User: What chemical problem does this site on the LexA repressor from Bacillota pose for a minibinder?

Advisor: Its strands and loops mix aromatic and aliphatic side chains with acidic ones and exposed backbone. A binder has to cover the greasy parts while giving the polar groups partners in place of water. Every binding label here comes from a predicted interface, so structures and outcomes alike are computed, not measured.

User: Here is the target: MSESSKNKMHAVLNFINEYNAEYGYSPTVREICEKLNIKSTASAYYYMEKLKEEGYISKSPNKNRAVNFKRNSSVNIPLIGTVTAGQPIFAYENYEDYYSFPADSFHGSELFMLNVQGTSMIDAGICDGDKIVVRKQQNADNGDIVVALLDDSATVKRFYKKNGYYVLHPENETMADIVVEQVEILGKVIGLVRSF

The starting binder has 82 residues: DEEALEILKASEEVLLAAAEKAKSGDREDFRRFLRLYNRFRRDSERLLKNADPDDRKELREALAELEEKHRAIVALWLDEDQ

Structure prediction before any mutation:
């Protein structure tokens, strides 16, 4: 397939995705031709068949609409603002925003996001200003990166259980471990979102 | 606050004594050291946010010394390969 044909194939896909996001169903073949200045329906069908072969779209059971949308719905993950001890952390008034991801982006059913402040995890690739995706859970395994309540606020650390104590290990060579007898875990870090 | 800084200096002396006792003592000595260290670290970090430059330098030096002792004592008690 020529470079020009590949570009048109991608333009068709983008239009189908935008249309479906706006209206909840796919455009007709005629609508595709009109939007993209494709002079024949045969050409539009050619591009749609290539998209089906690549797995981006599926066959349409309705000839009046170009395709059934193959992708699943999105999931909205809340961004939590301030996390402090003694407050309802997951109450809706603490939600600052929602971020939308394809439904299969992360494993787990109860997710939230936090903004990262500080450098304690820089050697694990988590930098100040990043957003982390966290799966709600109260337990963790050795080596997990967790969000824990420490000194009345949330902290991100590598987690270990040692000799009846809990170690919150910063991934930063300049920082010391925090060793405690008890720890409240809010969840496990399972994803990272960074914008440039 | 001058009063809060004086209390932290007295706490540092108690903490250093607890560190020495944890090196050669029992598990309860280690637990006491951990509680004192974690309280000192928390209180020092809160004071650092509002301290003037001279007080901040003194607090950072004391915390750094205690961090080194904490690392050594934690290794002694939690590192079974040592």
């Amino acid at each position: 397939m020529s470079e020009s044909s590949k570009n048109k194939m991608h333009a068709v896909l983008n239009f189908i995705n935008e249309y479906n996001a706006e209206y909840g169903y796919s455009p007709t073949v005629r609508e595709i031709c009109e939007k993209l200045n494709i002079k024949s329906t045969a050409s539009a069908y050619y591009y749609m068949e290539k998209l089906k072969e690549e797995g981006y779209i599926s066959k349409s059971p309705n000839k009046n609409r170009a395709v059934n949308f193959k992708r699943n719905s999105s999931v909205n993950i809340p961004l939590i603002g301030t996390v402090t001890a003694g407050q309802p952390i997951f109450a809706y008034e603490n939600y600052e925003d929602y971020y939308s991801f394809p439904a299969d982006s992360f494993h787990g059913s109860e997710l939230f996001m936090l903004n990262v402040q500080g450098t304690s995890m820089i050697d694990a690739g988590i930098c100040d200003g990043d957003k982390i995706v966290v799966r709600k859970q109260q337990n963790a395994d050795n080596g997990d990166i967790v969000v824990a309540l420490l000194d009345d606020s949330a902290t991100v650390k590598r987690f270990y259980k040692k000799n009846g104590y809990y170690v919150l290990h910063p991934e930063n060579e300049t920082m010391a471990d925090i060793v405690v007898e008890q720890v409240e875990i809010l969840g496990k870090v399972i994803g990272l979102v960074r914008s440039f | 606050d001058e009063e809060a800084l004086e209390i932290l200096k007295a706490s540092e002396e108690v903490l250093l004594a607890a560190a020495e006792k944890a090196k050669s003592g029992d598990r309860e000595d280690f637990r006491r050291f951990l509680r004192l260290y974690n309280r000192f670290r928390r209180d020092s970090e809160r004071l650092l946010k509002n301290a003037d430059p001279d007080d901040r330098k003194e607090l950072r030096e004391a915390l750094a010394e205690l961090e080194e002792k904490h690392r050594a004592i934690v290794a002694l008690w939690l590192d079974e390969d040592q």

Its second and third helices face the target. Each round tests replacements in the binder against the baseline, the best design so far.

The first is histidine 70 to arginine. His70, on helix 3, only grazes the target's Asp177 and Val179. Does predicted binding go up, go down or stay flat?

Advisor: Down, sharply. The variant has no reliable pose. Arginine might seem a good partner for the aspartate, but its length may not suit this spot.

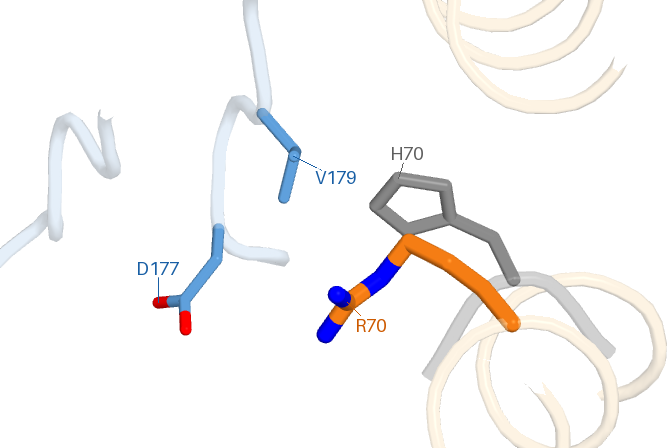
Histidine 70 to arginine near Asp177 and Val179, with the old side chain gray, the new one orange and target residues blue. Throughout, dashed lines are the polar contacts of just the one model drawn; the discussion ignores those that don't recur across predictions.

User: Arginine 35 to methionine, on helix 2, replaces a salt bridge partner of the target's Glu181. Is this predicted to be the better binder?

Advisor: No, it is predicted comparable. Met35 makes no lasting target contact, so the bridge seems dispensable, perhaps because the binder's Arg31 also pairs with Glu181.

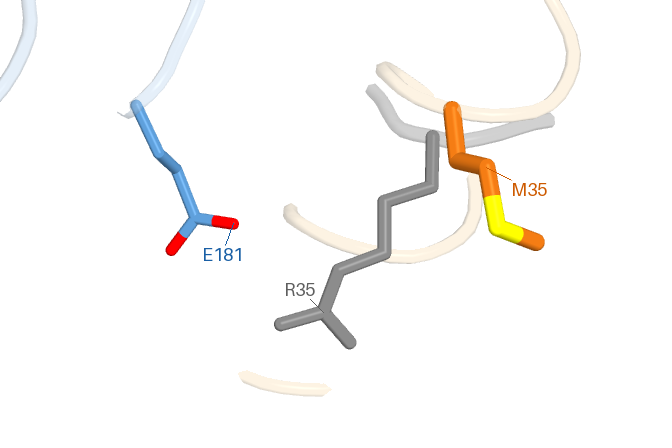
Arginine 35 to methionine, beside the target's Glu181.

User: Arg41, on helix 2, forms a salt bridge with the target's Asp151 and lies against Ile178. What is the verdict on arginine 41 to tyrosine: help, hindrance or neither?

Advisor: A large predicted hindrance, with no trustworthy placement. Tyrosine offers a surface for packing but no charge, which probably leaves Asp151 poorly partnered.

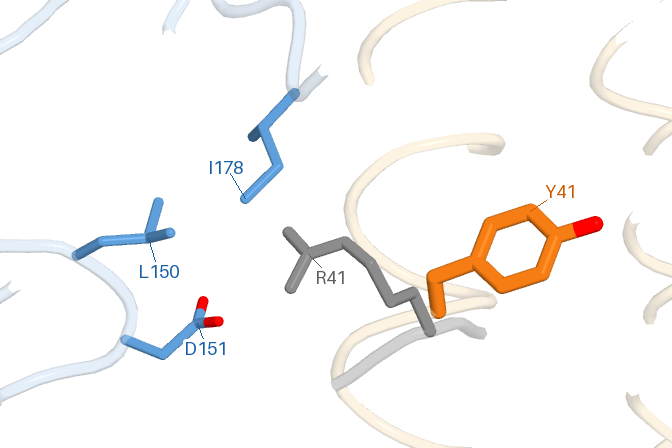
Arginine 41 to tyrosine, overlaid on the baseline pose with the target's Leu150, Asp151 and Ile178.

User: Next come alanine 10 to glutamate and histidine 70 to phenylalanine. Ala10, on helix 1, has no steady target contact, and His70 brushes the target's Asp177 and Val179. Does the pair do anything to binding?

Advisor: Yes, it weakens predicted binding. Neither new residue keeps a target contact, though the binder's Leu78 gains packing with Val179. The histidine's polar ring may be missed, but either replacement could be responsible.

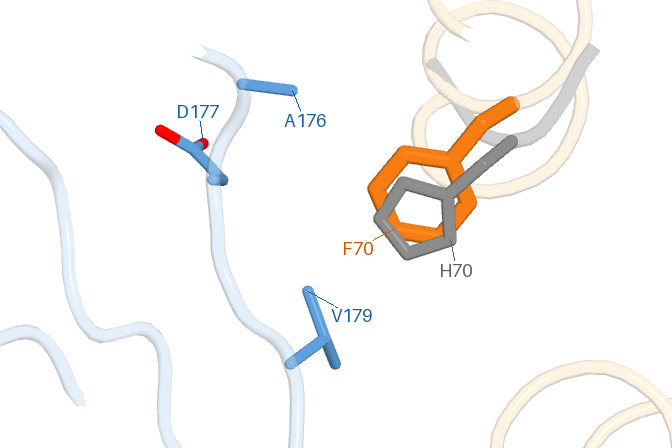
Histidine 70 to phenylalanine, near the target's Ala176, Asp177 and Val179.

User: Arginine 41 to asparagine changes the residue that meets the target's Asp151 and Ile178. Up, down or flat?

Advisor: Far down, in the prediction. The binder shifts, and Asn41 now touches the target's Ala176 and hydrogen bonds to the backbone of Asp177. The binder's Arg27, Glu45 and Arg60 find new partners, while its Arg42 loses Asp151 and its Glu67 loses Ala176. A short, neutral side chain apparently cannot hold the original arrangement.

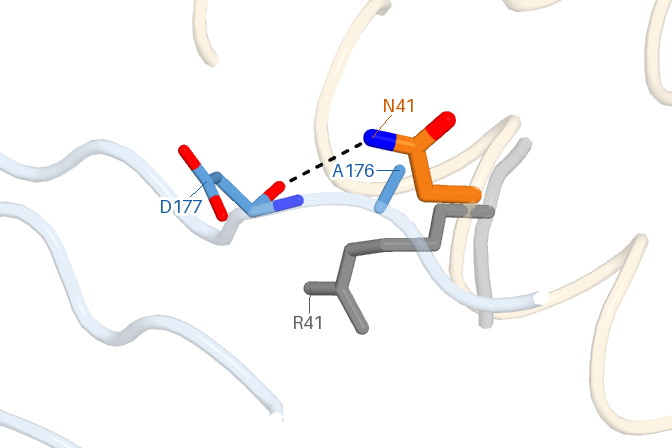
Arginine 41 to asparagine by the target's Ala176 and Asp177, with the old binder overlaid on the new pose.

User: Now take arginine 31 to lysine with arginine 41 to lysine. Arg31, on helix 2, rests on the target's Tyr165 and Glu181 and bridges to the latter; Arg41 meets Asp151 and Ile178. Is this the better binder?

Advisor: No, it is predicted much worse, and no dependable pose emerges. Both charges survive, so arginine's reach or shape may matter, though this round cannot say at which position.

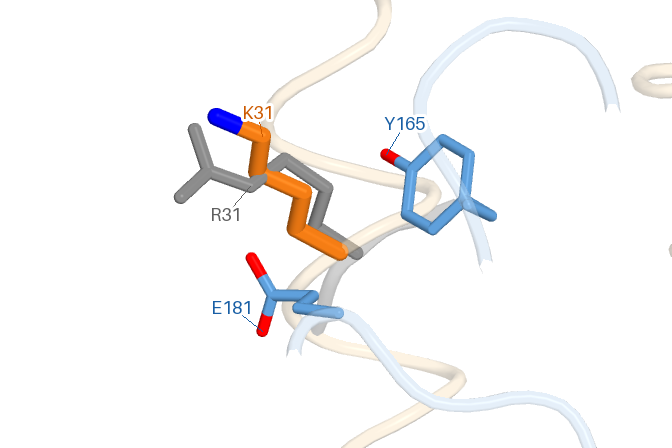
Arginine 31 to lysine, with the target's Tyr165 and Glu181.

User: Phe30, on helix 2, sits against the target's Tyr165. Is phenylalanine 30 to lysine a help, a hindrance or neither?

Advisor: A severe predicted hindrance. The binder cannot be placed with confidence. Trading a flat, nonpolar ring for a flexible, charged chain likely spoils the cover over the tyrosine.

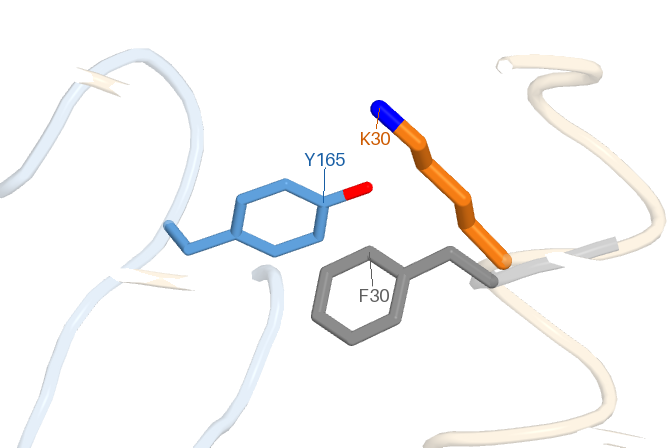
Phenylalanine 30 to lysine, next to the target's Tyr165.

User: What about phenylalanine 30 to tyrosine plus leucine 34 to glutamine? Both old residues touch the target's Tyr165, and Leu34, one helical turn along, also covers Val179. Is there any effect?

Advisor: Yes, predicted binding weakens greatly, again without a convincing pose. Both replacements bring polar groups to a greasy patch, where shedding water is probably costly, but their shares cannot be separated.

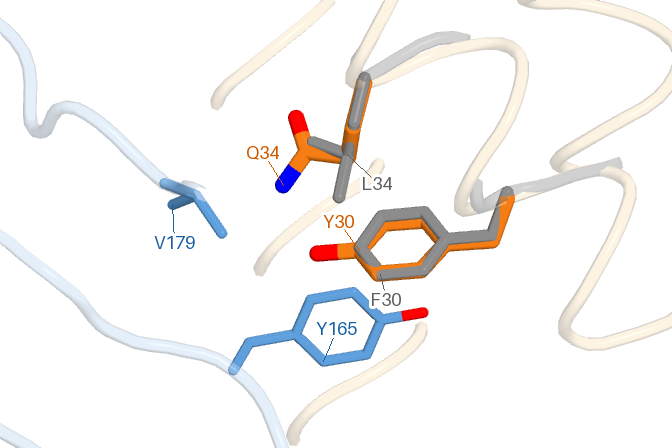
Phenylalanine 30 to tyrosine and leucine 34 to glutamine, overlaid on the baseline pose with the target's Tyr165 and Val179.

User: Arginine 27 to proline comes with arginine 41 to histidine. Arg27, on helix 2, skims the target's Asn163 and Tyr165, while Arg41 engages Asp151 and Ile178. Which way does binding move, if at all?

Advisor: Steeply down, as modelled. Pro27 has no stable target contact, His41 lies against the target's Ala176, and the pose shifts, with the binder's Val74 losing Val179. The missing Asp151 bridge fits the other results at 41, although proline could also disturb the helix.

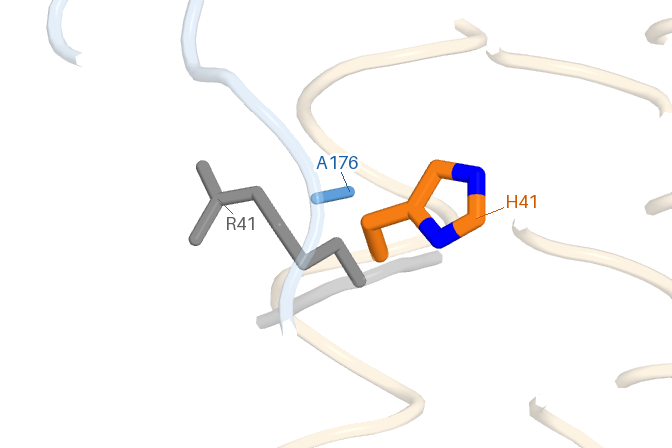
Arginine 41 to histidine by the target's Ala176, with the old binder overlaid on the new pose.

User: Arginine 31 to isoleucine is paired with histidine 70 to phenylalanine. Arg31 contacts the target's Tyr165 and Glu181, and His70 lightly touches Asp177 and Val179. Is the variant predicted to bind better?

Advisor: No, far worse, and its placement is uncertain. Phe70 also appears in an earlier, milder setback, so losing the long, charged residue at 31 may add harm. Neither replacement is isolated.

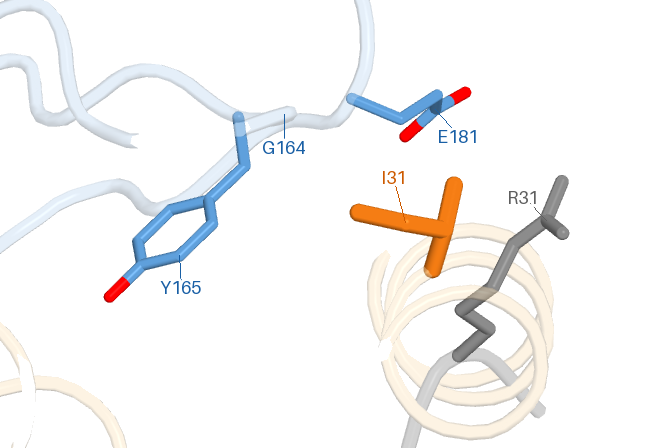
Arginine 31 to isoleucine, with the target's Gly164, Tyr165 and Glu181.

User: How do you judge lysine 21 to alanine with arginine 27 to asparagine? Lys21, on helix 1, makes no regular target contact, and Arg27 skims the target's Asn163 and Tyr165.

Advisor: A predicted help, so this becomes the baseline. Ala21 stays clear of the target, and Asn27 just touches Tyr165. A compact polar residue may suit the rim, or alanine may steady its helix, but the contacts explain little and neither earns sole credit.

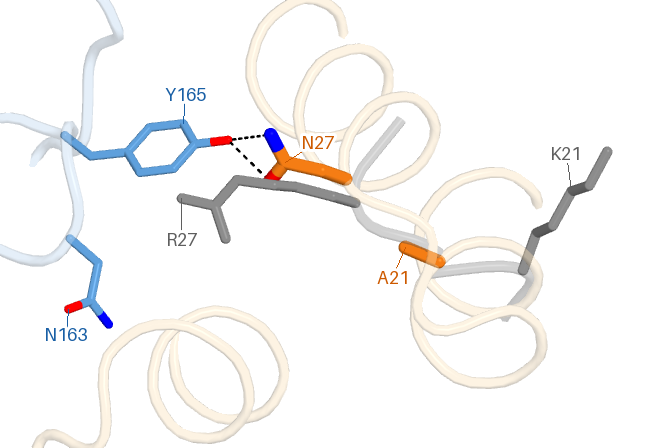
Lysine 21 to alanine and arginine 27 to asparagine, with the target's Asn163 and Tyr165.

User: Does arginine 41 to lysine do anything by itself? Arg41 still bridges to the target's Asp151 and rests on Ile178.

Advisor: Yes, it greatly weakens predicted binding, leaving no credible pose. Positive charge alone is not enough. Arginine's longer reach and flat guanidinium group, which can offer a carboxylate paired hydrogen bonds, probably matter. This replacement could also account for the earlier double lysine result.

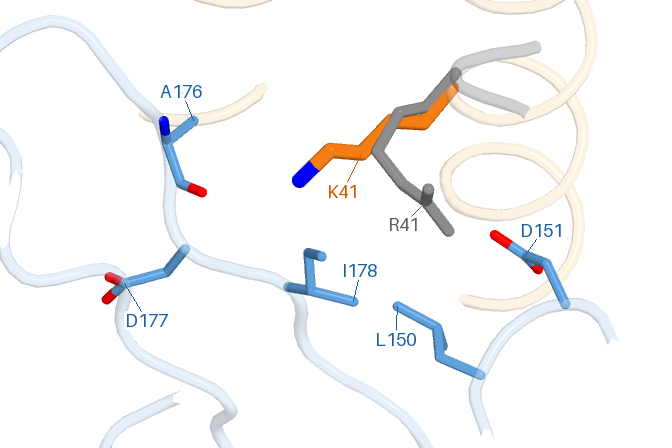
Arginine 41 to lysine, overlaid on the baseline pose near the target's Asp151, Asp177 and Ile178.

User: Histidine 70 to serine shrinks the residue grazing the target's Asp177 and Val179. Up, down or flat?

Advisor: Down by a wide predicted margin. Ser70 holds no target contact. The binder's Arg31 loses its packing with Tyr165, and a backbone hydrogen bond to the target's Asn163 passes from the binder's Trp77 to Leu78. With arginine and serine both faring badly, histidine's particular size and shape may help seat the helices.

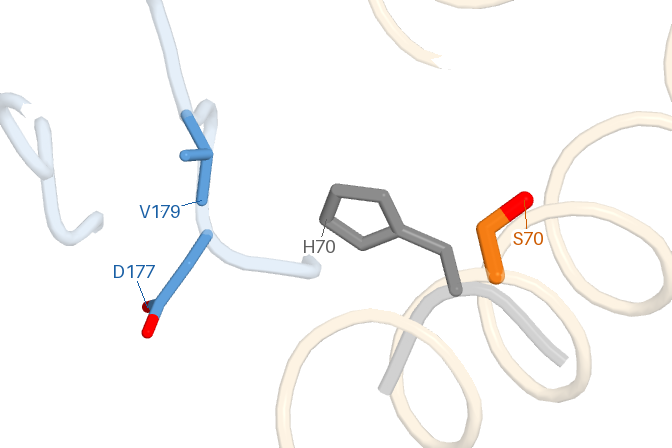
Histidine 70 to serine, near the target's Asp177 and Val179.

User: Trp77, late in helix 3, makes that backbone hydrogen bond to the target's Asn163. Does tryptophan 77 to phenylalanine give a better binder?

Advisor: Yes, predicted better, and it joins the baseline. Phe77 keeps the bond, while the binder's Arg42 loses a salt bridge that it makes with the target's Asp151 in the previous baseline. The contacts do not explain the gain; perhaps the smaller ring fits better within the binder.

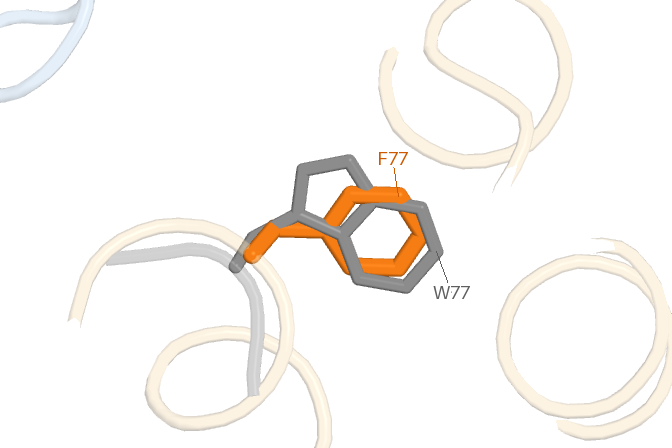
Tryptophan 77 to phenylalanine, with no target residue close enough to be drawn.

User: On this baseline, His70 still brushes the target's Asp177 and Val179. Is histidine 70 to serine a help, a hindrance or neither here?

Advisor: A large predicted hindrance again. Ser70 has no steady target contact, and this time no other contacts change. Those earlier rearrangements therefore seem unnecessary for the penalty, whose cause remains unclear.

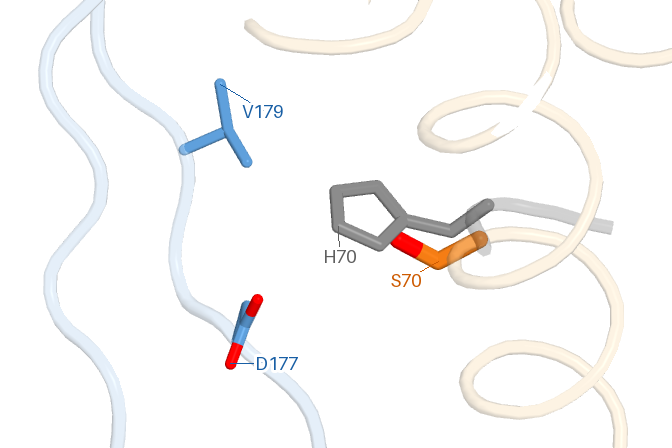
Histidine 70 to serine, beside the target's Asp177 and Val179.

User: On helix 3, Glu67 lies against the target's Ala176 and Val74 against Val179. Do glutamate 67 to valine and valine 74 to glutamine together change anything?

Advisor: Not really, they are predicted neutral. Val67 touches the target's Met175 and Ala176, while Gln74 packs against Asp177 and Val179 and hydrogen bonds to Asp177. The binder's His70 and Arg71 gain contacts too, but its Arg35 loses the Glu181 bridge. Gains may be offset by losses or by the cost of burying polar groups. The baseline stays.

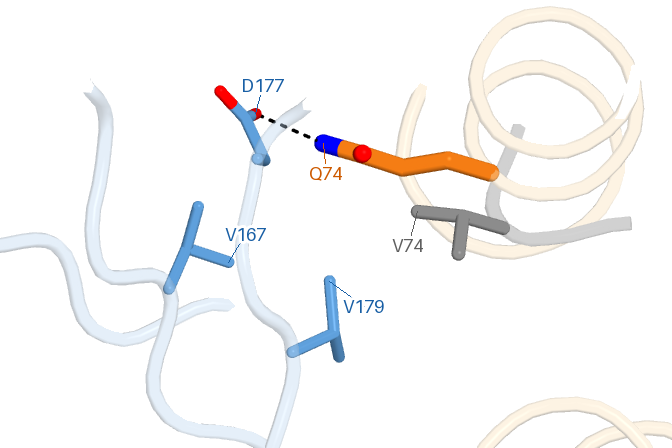
Valine 74 to glutamine, with the target's Val167, Asp177 and Val179.

User: Consider leucine 34 to isoleucine with alanine 72 to glutamate. Leu34 covers the target's Tyr165 and Val179, and Ala72, on helix 3, has no steady target contact. Up, down or flat?

Advisor: Flat, by the prediction, so neither is kept. Ile34 retains Val179 but loses Tyr165, and Glu72 stays off the target. Position 34 seems to tolerate a different shape that remains nonpolar.

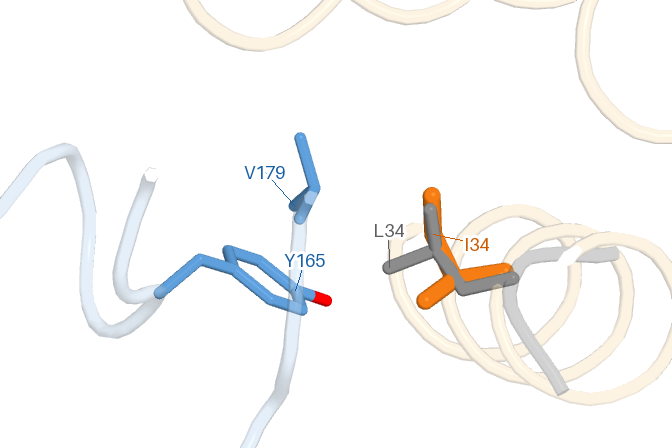
Leucine 34 to isoleucine, with the target's Tyr165 and Val179.

User: In this baseline, Arg31 packs against the target's Tyr165 and Glu181 without a salt bridge. Does arginine 31 to lysine make the better binder?

Advisor: No, it is predicted comparable and is not carried forward. Lys31 keeps both contacts, suggesting that either long, basic side chain serves. That further points to position 41 in the double lysine variant.

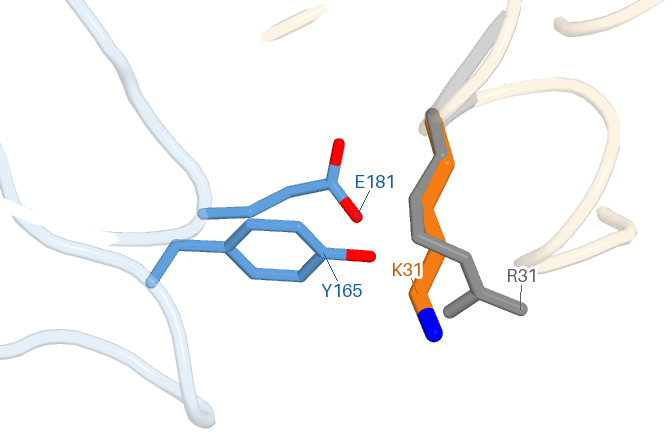
Arginine 31 to lysine, beside the target's Tyr165 and Glu181.

User: Which design is best overall?

Advisor: The one carrying lysine 21 to alanine, arginine 27 to asparagine and tryptophan 77 to phenylalanine. It is predicted to bind far better than the start, with a confidently modelled interface in which the binder's Asn27 hydrogen bonds to the target's Tyr165.

Its sequence is: DEEALEILKASEEVLLAAAEAAKSGDNEDFRRFLRLYNRFRRDSERLLKNADPDDRKELREALAELEEKHRAIVALFLDEDQ

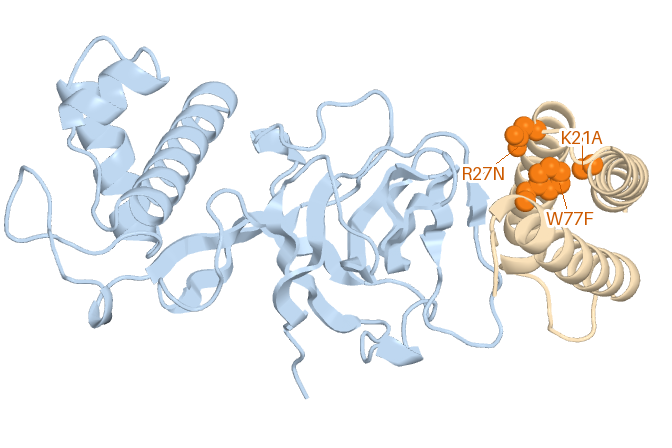
The final complex, with the target pale blue, the binder pale orange and side chains that differ from the start as orange spheres.

User: What does this target want from a binder?

Advisor: The predictions favor nonpolar cover over the target's Tyr165 and Val179, supplied by the binder's Phe30, leucine or isoleucine at 34, Val74 and Leu78. They strongly favor arginine at 41, meeting the target's Asp151 and Ile178, and histidine at 70 despite its light contact. The binder's Asn38 hydrogen bonds to the backbone of the target's Val179, though no round tests it.

Around that core, the predictions favor phenylalanine over tryptophan at 77, and Asn27 together with Ala21. They accept arginine or lysine at 31, and the salt bridge from 35 looks optional. They argue against replacing Arg41, even with lysine, against swapping out His70, and against putting charge at 30 or making 30 and 34 more polar together.